The target is dephospho-CoA kinase from an unclassified Flavobacteriales bacterium.

Target sequence: MIKVGITGGIGVGKTHICNILKKMGYSIFSSDQVSKKIVSENTFVRDQIRKFFGEDIIENEKISREKLAIQVFSNKEKLKKLNEIVHPFVKKEFDNWMSNRYDEKVVFKEAAILFEANSHKNLDYVVCVTAKLQDRINRVMQRDKVDSDSVEKRISMQMSQIEKEKLSDFVIFNSKDDLVLPQIIKALKKIFDLQ

Starting binder design: MKNVLKAFEELEEVAKKAGLGAYLMMLLKKNGYRLTVFLESKKTNKISSFIVGEYNPLVSDEENERRAVEGIRKVTKKVEKLLQ

A model of the two together, with the target as the first chain:
């Protein structure tokens, strides 16, 4: 089984690439969605988050993702701690998810913070999705109804795209004028040829 | 698969006229395959996909090929409707 990571910073369109891979018939593990589920449903994780971040992020006996996001928005150490609490459970879910897919030649793991969470070490290849900065900003502004300064601050909290590209085996460009299908097909062909 | 590739070449020509990139993908499975056509608009970057064939072990290779050719031709007809 070949394990391929799909990563990219906010606004690059990583989900678009993953949706195409799903339509190609590949299995995709969404680390971002699994993380959200763990935070909402795992009582041990919720207790650890409550301990570290305080009671003011609790609404109706649930963690408010909006209030939690505010606390980590401009604080790299708080973001790092949140990831440390959640990451072991995401890893366990990924391992369980893979164990049910013995017959699949390749599987994909999608994560915005793949390198930052050190999740790339158990993967055979990493694909970085990137786009021009202005395209990324425009997409997030339109999606989240926020101003450009807010988006730029969120981008600064992540590892740079240049660093992600350097650490990745393949790069897919998803700016406004890019065609993504030829790039996906080329990367897949190279991955299968290397095996 | 020779006839599948010929049908796909016809689709490629029609798609080009409509400003679309066309791609034929085979997903290999343990006991067969799935064929999918992707269309990508060069203007809007919109992507559409169509499953055009799925290996059926209960029919001949010729019938599997005929079904895939038919699937591709249905996509060709959809693209032709985009042309005036």
């Amino acid at each position: 089984m070949i394990k391929v990571g799909i990563t990219g910073g906010i606004g690059v369109g990583k989900t678009h690439i993953c949706n195409i891979l799903k339509k190609m018939g590949y299995s995709i593990f969404s680390s971002d969605q699994v993380s959200k589920k763990i935070v909402s449903e795992n009582t041990f994780v919720r207790d650890q988050i409550r301990k570290f971040f305080g009671e003011d992020i609790i609404e109706n006996e649930k963690i408010s993702r909006e209030k939690l996001a505010i606390q980590v928005f401009s604080n790299k150490e708080k973001l790092k701690k949140l990831n440390e609490i959640v990451h072991p459970f995401v890893k366990k879910e990924f391992d369980n998810w893979m164990s049910n897919r013995y017959d699949e030649k390749v599987v994909f793991k999608e994560a915005a913070i793949l390198f930052e969470a050190n999740s790339h070490k158990n993967l055979d290849y990493v694909v970085c999705v990137t786009a021009k900065l202005q395209d990324r900003i425009n997409r997030v502004m339109q999606r989240d109804k926020v101003d450009s300064d807010s988006v730029e601050k969120r981008i600064s909290m992540q590892m740079s795209q240049i660093e992600k590209e350097k650490l990745s085996d393949f790069v897919i460009f998803n700016s406004k004028d890019d065609l993504v299908l030829p790039q996906i097909i080329k990367a897949l062909k190279k991955i299968f040829d290397l095996q | 698969m020779k006839n599948v590739l010929k049908a796909f070449e016809e689709l490629e020509e029609v798609a080009k006229k409509a400003g679309l990139g066309a791609y034929l993908m085979m997903l290999l499975k343990k006991n067969g395959y799935r064929l999918t056509v992707f269309l990508e608009s060069k203007k809007t970057n919109k992507i559409s996909s169509f499953i055009v064939g799925e290996y059926n072990p209960l029919v001949s290779d010729e019938e599997n090929e005929r079904r895939a050719v038919e699937g591709i031709r249905k996509v060709t007809k959809k693209v032709e409707k985009l042309l005036q």

Nothing here was measured in the laboratory; the structures and the effects on binding are all computational predictions.

The first mutant carries M25→K, in strand 1 of the binder. It is predicted to impair binding severely, so the starting design remains the best design so far. In that design, M25 lies against the target's M24 and I185, two nonpolar side chains. The model settles on no reliable placement for the mutant, so K25 has no contacts to read. A likely reason is that lysine brings a positive charge to a spot where the target offers mainly greasy surface.

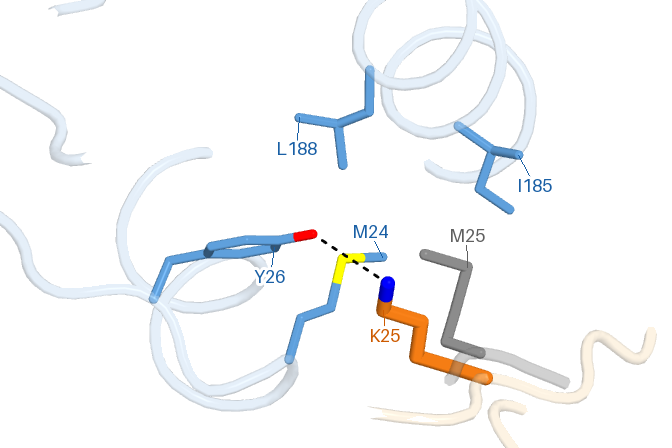
Close-up of M25→K, with the old side chain in gray, the new one in orange and the target's M24, Y26, I185 and L188 in blue. In every panel, a dashed line is a polar contact in that particular model; the text goes by what most predictions agree on, which may be fewer bonds.

The next mutant combines L27→F, in strand 1, with K42→V, in a loop. It scores about level with the best design so far and is not carried forward. L27 touches the target's G25 and Y26; F27 keeps both and reaches M24 as well. K42 rests on the target's L179, a contact that V42 nearly loses, and the binder's S49 lets go of the target's K23. Perhaps the larger aromatic ring gains about what is lost elsewhere, but the paired edits cannot be judged separately.

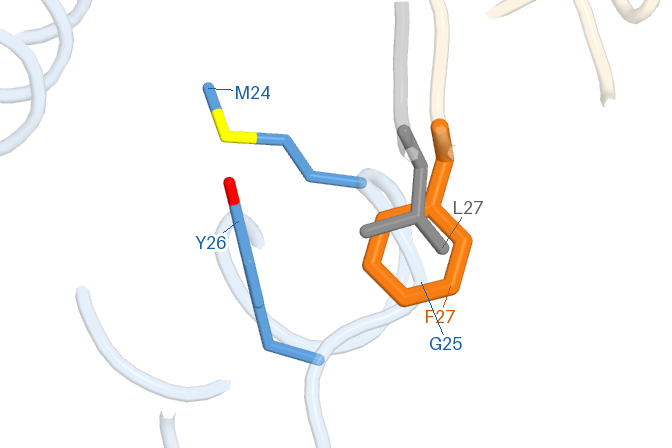
Close-up of L27→F, with the target's M24, G25 and Y26.

Now E40→M, in strand 2. This mutant is much less likely to bind, by the model, and the best design so far stands. The side chain of E40 hydrogen-bonds to the target's backbone at V180 and L181, and also lies against L179 and L181. With M40 the predicted pose is too uncertain to show what replaces this. Methionine is nonpolar and cannot make those hydrogen bonds, which probably accounts for much of the loss.

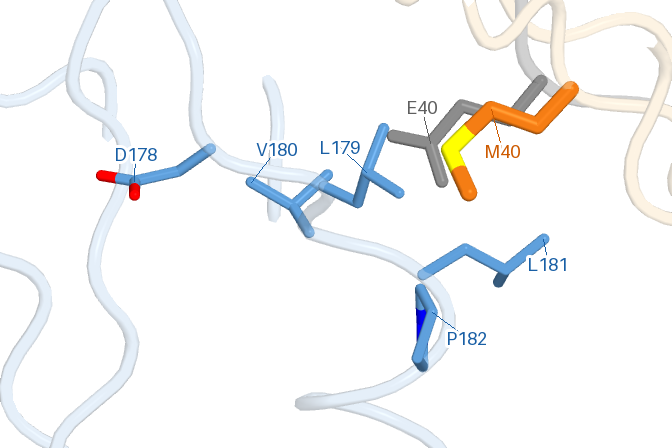
Close-up of E40→M, with the target's D178, L179, V180, L181 and P182.

I47→L, in strand 3, swaps one greasy side chain for another of the same size. Even so, the mutant scores far below the best design so far, which is kept. I47 sits against the target's I20 and L181, whereas L47 comes with no dependable pose. Size and polarity barely change, so the difference may lie in shape: isoleucine branches right next to the backbone, as suits a strand, and leucine branches one carbon further out.

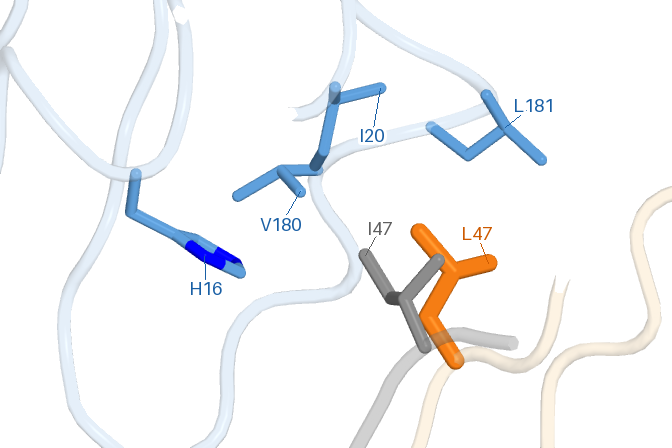
Close-up of I47→L, with the target's H16, I20, V180 and L181.

E40→V puts a small, branched, nonpolar residue at the strand 2 position where methionine was tried. The substitution is expected to reduce affinity greatly, and E40 stays. Once more the model cannot place the mutant with confidence. Valine suits a strand well, yet like methionine it has no polar group to hydrogen-bond with the target's backbone at V180 and L181. That shared lack is the simplest explanation for both results.

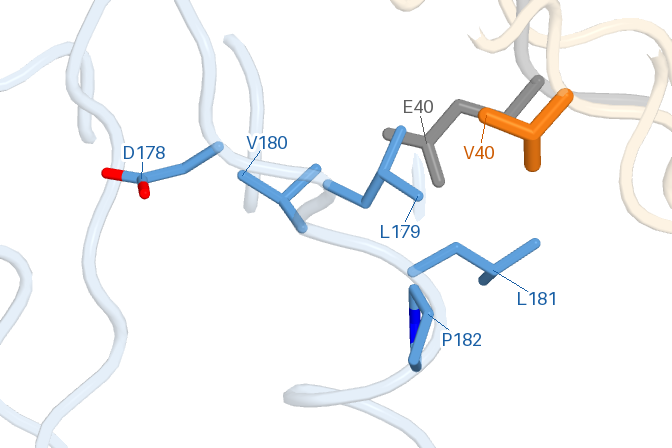
Close-up of E40→V, with the target's D178, L179, V180, L181 and P182.

L27→V trims the strand 1 residue that faces the target's G25 and Y26. This mutant is predicted to improve binding, by a clear margin, and becomes the best design so far. V27 keeps both contacts and adds M24. Around it, the binder's K29 gains a hydrogen bond to the backbone of the target's G25 and F38 reaches I20, while E40 loses its hydrogen bond to the backbone of L181. The smaller side chain may let the strand sit a little differently, though the contacts shift in both directions.

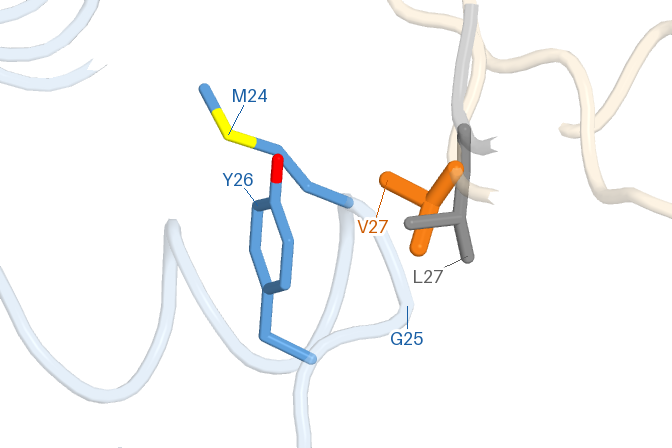
Close-up of L27→V, with the target's M24, G25 and Y26.

F38→A, in strand 2, is tried on the V27 design. The mutant falls far below the best design so far, by the model's ranking, and F38 is retained. F38 touches four target residues: I20, K23, M24 and L181. Alanine keeps only a single methyl group, too small to cover that area, and the model finds no trustworthy pose for the mutant. Loss of the large aromatic surface is the likely cause.

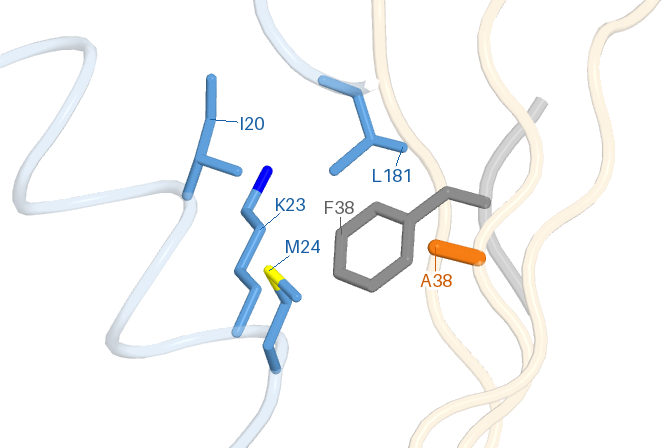
Close-up of F38→A, with the target's I20, K23, M24 and L181.

R34→D, also in strand 2, replaces a long, positively charged side chain with a short, negative one. It is predicted to impair binding severely and is dropped. R34 has only one listed contact, with the target's G25, and the position of D34 is not predicted reliably. Losing the reach of arginine may matter, but one contact hardly explains so large an effect.

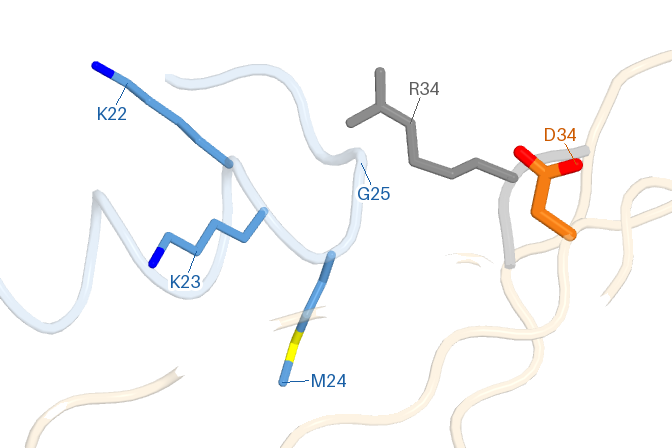
Close-up of R34→D, with the target's K22, K23, M24 and G25.

R34→P tests the same position with a rigid, uncharged residue. This mutant too is far less likely to bind, by the model, so R34 remains. The contact with the target's G25 cannot be traced in the mutant, which has no confident placement. Proline also lacks the reach of arginine, and it has no backbone NH to offer a neighboring strand, so the damage may be to the binder's own fold as much as to the interface.

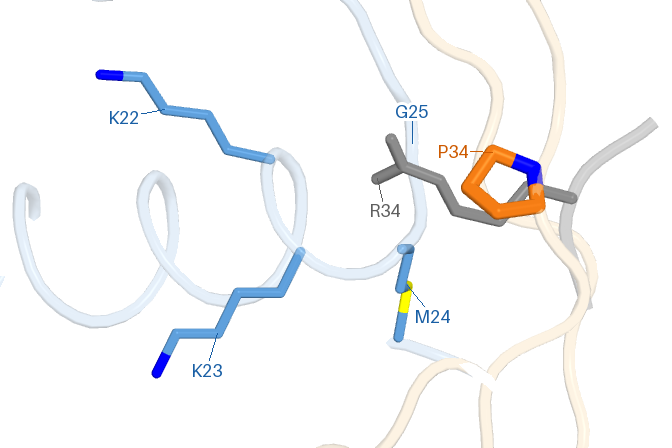
Close-up of R34→P, with the mutant laid onto the earlier design's pose and the target's K22, K23, M24 and G25 shown.

Y23→W, in strand 1, exchanges one aromatic side chain for a larger one. The mutant scores below the best design so far, a plain loss but not a collapse, and Y23 is kept. Y23 rests on the target's L181, P182 and I185, and W23 touches the same three. The contacts therefore do not explain the drop; tryptophan's extra bulk may simply fit less well.

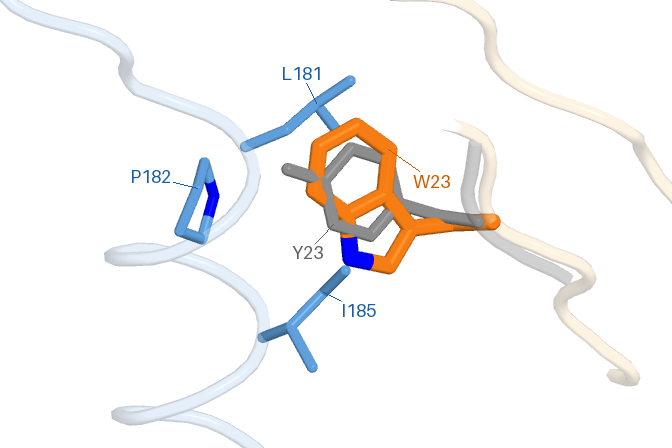
Close-up of Y23→W, with the target's L181, P182 and I185.

The next mutant joins M25→Y + V27→L, both in strand 1, the second restoring the original leucine. Together they are expected to enhance affinity greatly, and this pair becomes the best design so far. M25 touches M24 and I185 of the target; Y25 touches M24, Y26 and L188, and hydrogen-bonds to Y26. L27 keeps G25 and Y26 but gives up M24. Elsewhere, E40 regains its hydrogen bond to the backbone of L181, K42 meets L179 and I47 meets H16, while K29 loses its hydrogen bond to G25. Tyrosine offers both an aromatic face and a polar hydroxyl, which may suit this mixed patch, but the gain belongs to the pair.

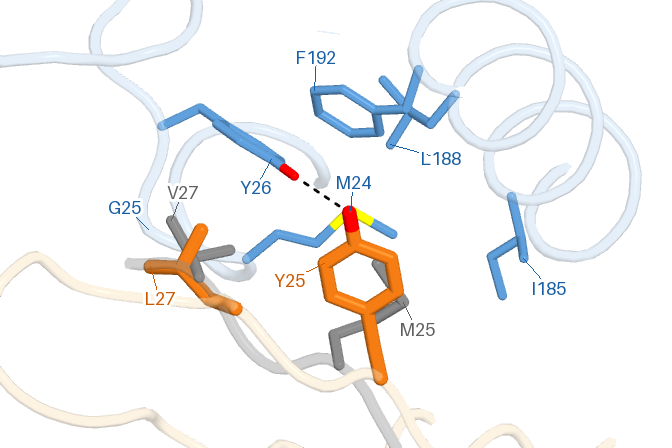
Close-up of M25→Y + V27→L, with the target's M24, G25, Y26, I185, L188 and F192.

E40→M returns, now on the Y25 and L27 design. It is again predicted to impair binding severely, and E40 stays. This time the mutant has a pose that can be read. M40 still lies against the target's L179 and L181, but the contact with V180 and both backbone hydrogen bonds are gone. K42 also loses L179, and I47 loses L181. Greasy contact alone does not appear to make up for the missing hydrogen bonds.

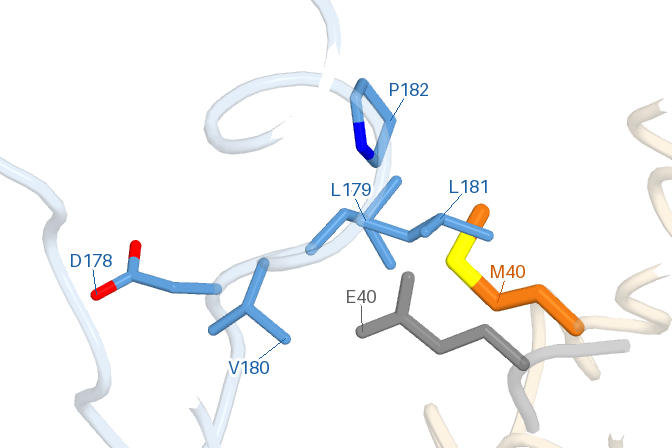
Close-up of E40→M in the newer design, with the target's D178, L179, V180, L181 and P182.

F38→L makes a milder cut than alanine did at this strand 2 position. The mutant nevertheless scores far below the best design so far, which is unchanged. F38 covers the target's K23, M24 and L181; L38 holds on to M24 and L181 but loses K23, and nearby I47 loses H16. Leucine is greasy but smaller than phenylalanine and not aromatic, so the ring itself seems to matter.

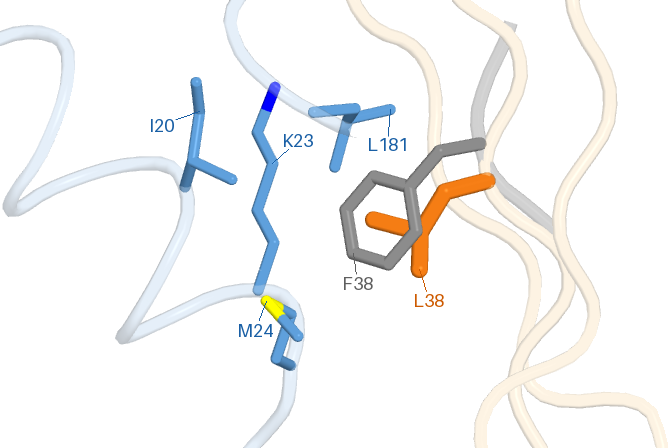
Close-up of F38→L, with the target's I20, K23, M24 and L181.

I47→V, in strand 3, removes one carbon from the side chain. This mutant is more likely to bind, by the model, with a clear gain, and it becomes the best design so far. V47 touches the same target residues as I47 did: H16, I20 and L181. The contact list thus leaves the gain unexplained. Valine does keep the branch next to the backbone that leucine lacks, and its slightly smaller size may fit better here.

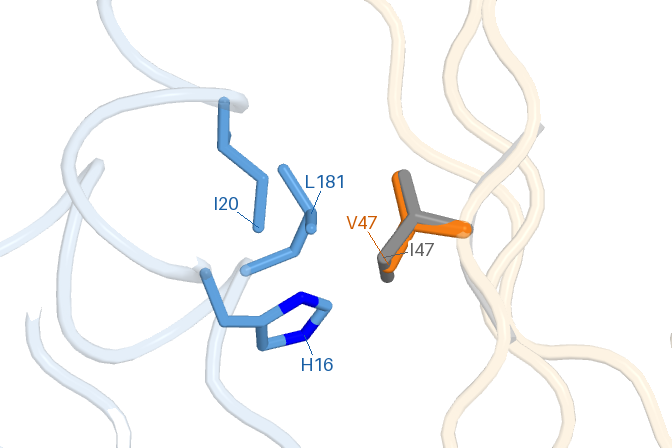
Close-up of I47→V, with the target's H16, I20 and L181.

Y25→K puts lysine back at the strand 1 position, now in place of tyrosine. The substitution is predicted to impair binding severely and is not kept. Y25 touches the target's M24, Y26, I185 and L188 and hydrogen-bonds to Y26. K25 retains the contact and the hydrogen bond with Y26 but loses the other three residues. In addition, L27 loses Y26, and N45 loses a hydrogen bond to the backbone of D178. A charged, non-aromatic chain is probably a poor match for the greasy part of this patch.

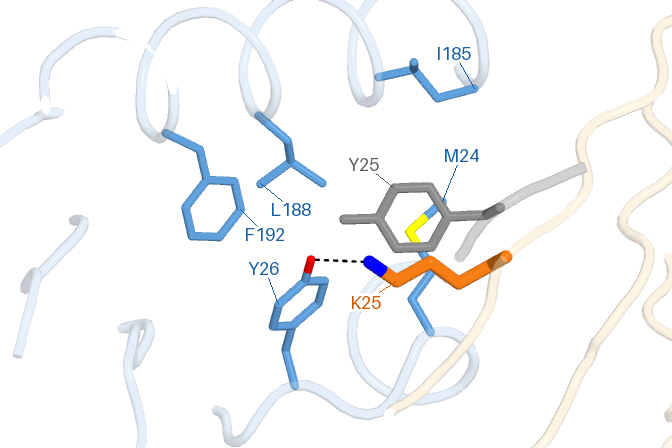
Close-up of Y25→K, with the target's M24, Y26, I185, L188 and F192.

N45→G, in strand 3, removes a whole side chain. The mutant scores about the same as the best design so far, so N45 stays. The side chain of N45 hydrogen-bonds to the target's backbone at K176 and D178; G45 has nothing to bond with and comes only marginally near H16. The model evidently gives these hydrogen bonds little weight, and the contacts do not show why.

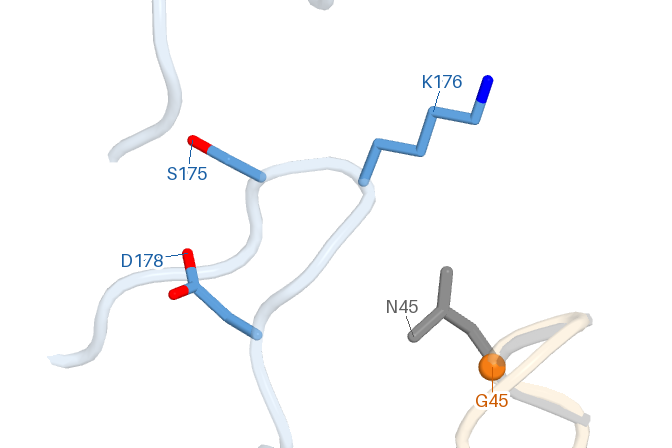
Close-up of N45→G, with the target's S175, K176 and D178.

The best design overall is therefore the one carrying M25→Y and I47→V, with leucine at position 27 as at the start. It is predicted to bind far better than the starting design.

Sequence of the best design: MKNVLKAFEELEEVAKKAGLGAYLYMLLKKNGYRLTVFLESKKTNKVSSFIVGEYNPLVSDEENERRAVEGIRKVTKKVEKLLQ

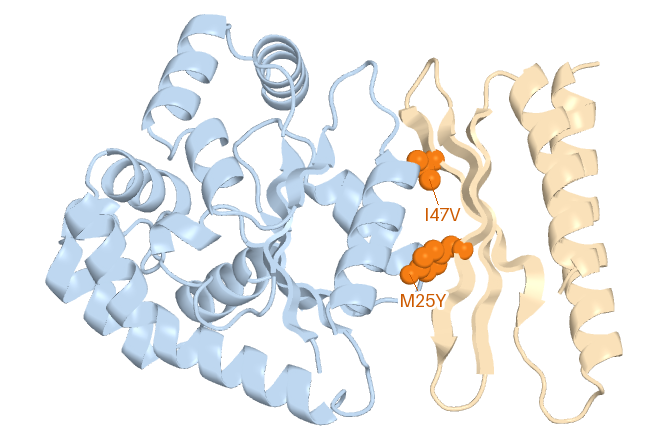
The whole complex, with the target in pale blue, the binder in pale orange and the side chains that differ from the start as orange spheres.

What, then, does this target want from a binder? The predictions favor a mostly greasy strand surface with one well-placed polar residue. At position 40, keep glutamate, whose side chain hydrogen-bonds to the target's backbone at V180 and L181; methionine and valine both fail. At 38, keep phenylalanine over K23, M24 and L181, since leucine and alanine each cost a great deal. At 25, tyrosine looks best beside M24, Y26, I185 and L188, although its gain arrived together with a change at 27; lysine is heavily penalized in both settings tried. At 47, choose a side chain branched next to the backbone, valine ahead of isoleucine, and avoid leucine. At 23, tyrosine is preferred to tryptophan.

Other positions teach less. Residue 27 should be greasy, but the choice between valine and leucine seems to depend on its neighbors. R34 should stay, for reasons the contacts do not settle. N45 appears replaceable despite its hydrogen bonds, a reminder that a listed contact is not always one the prediction depends on.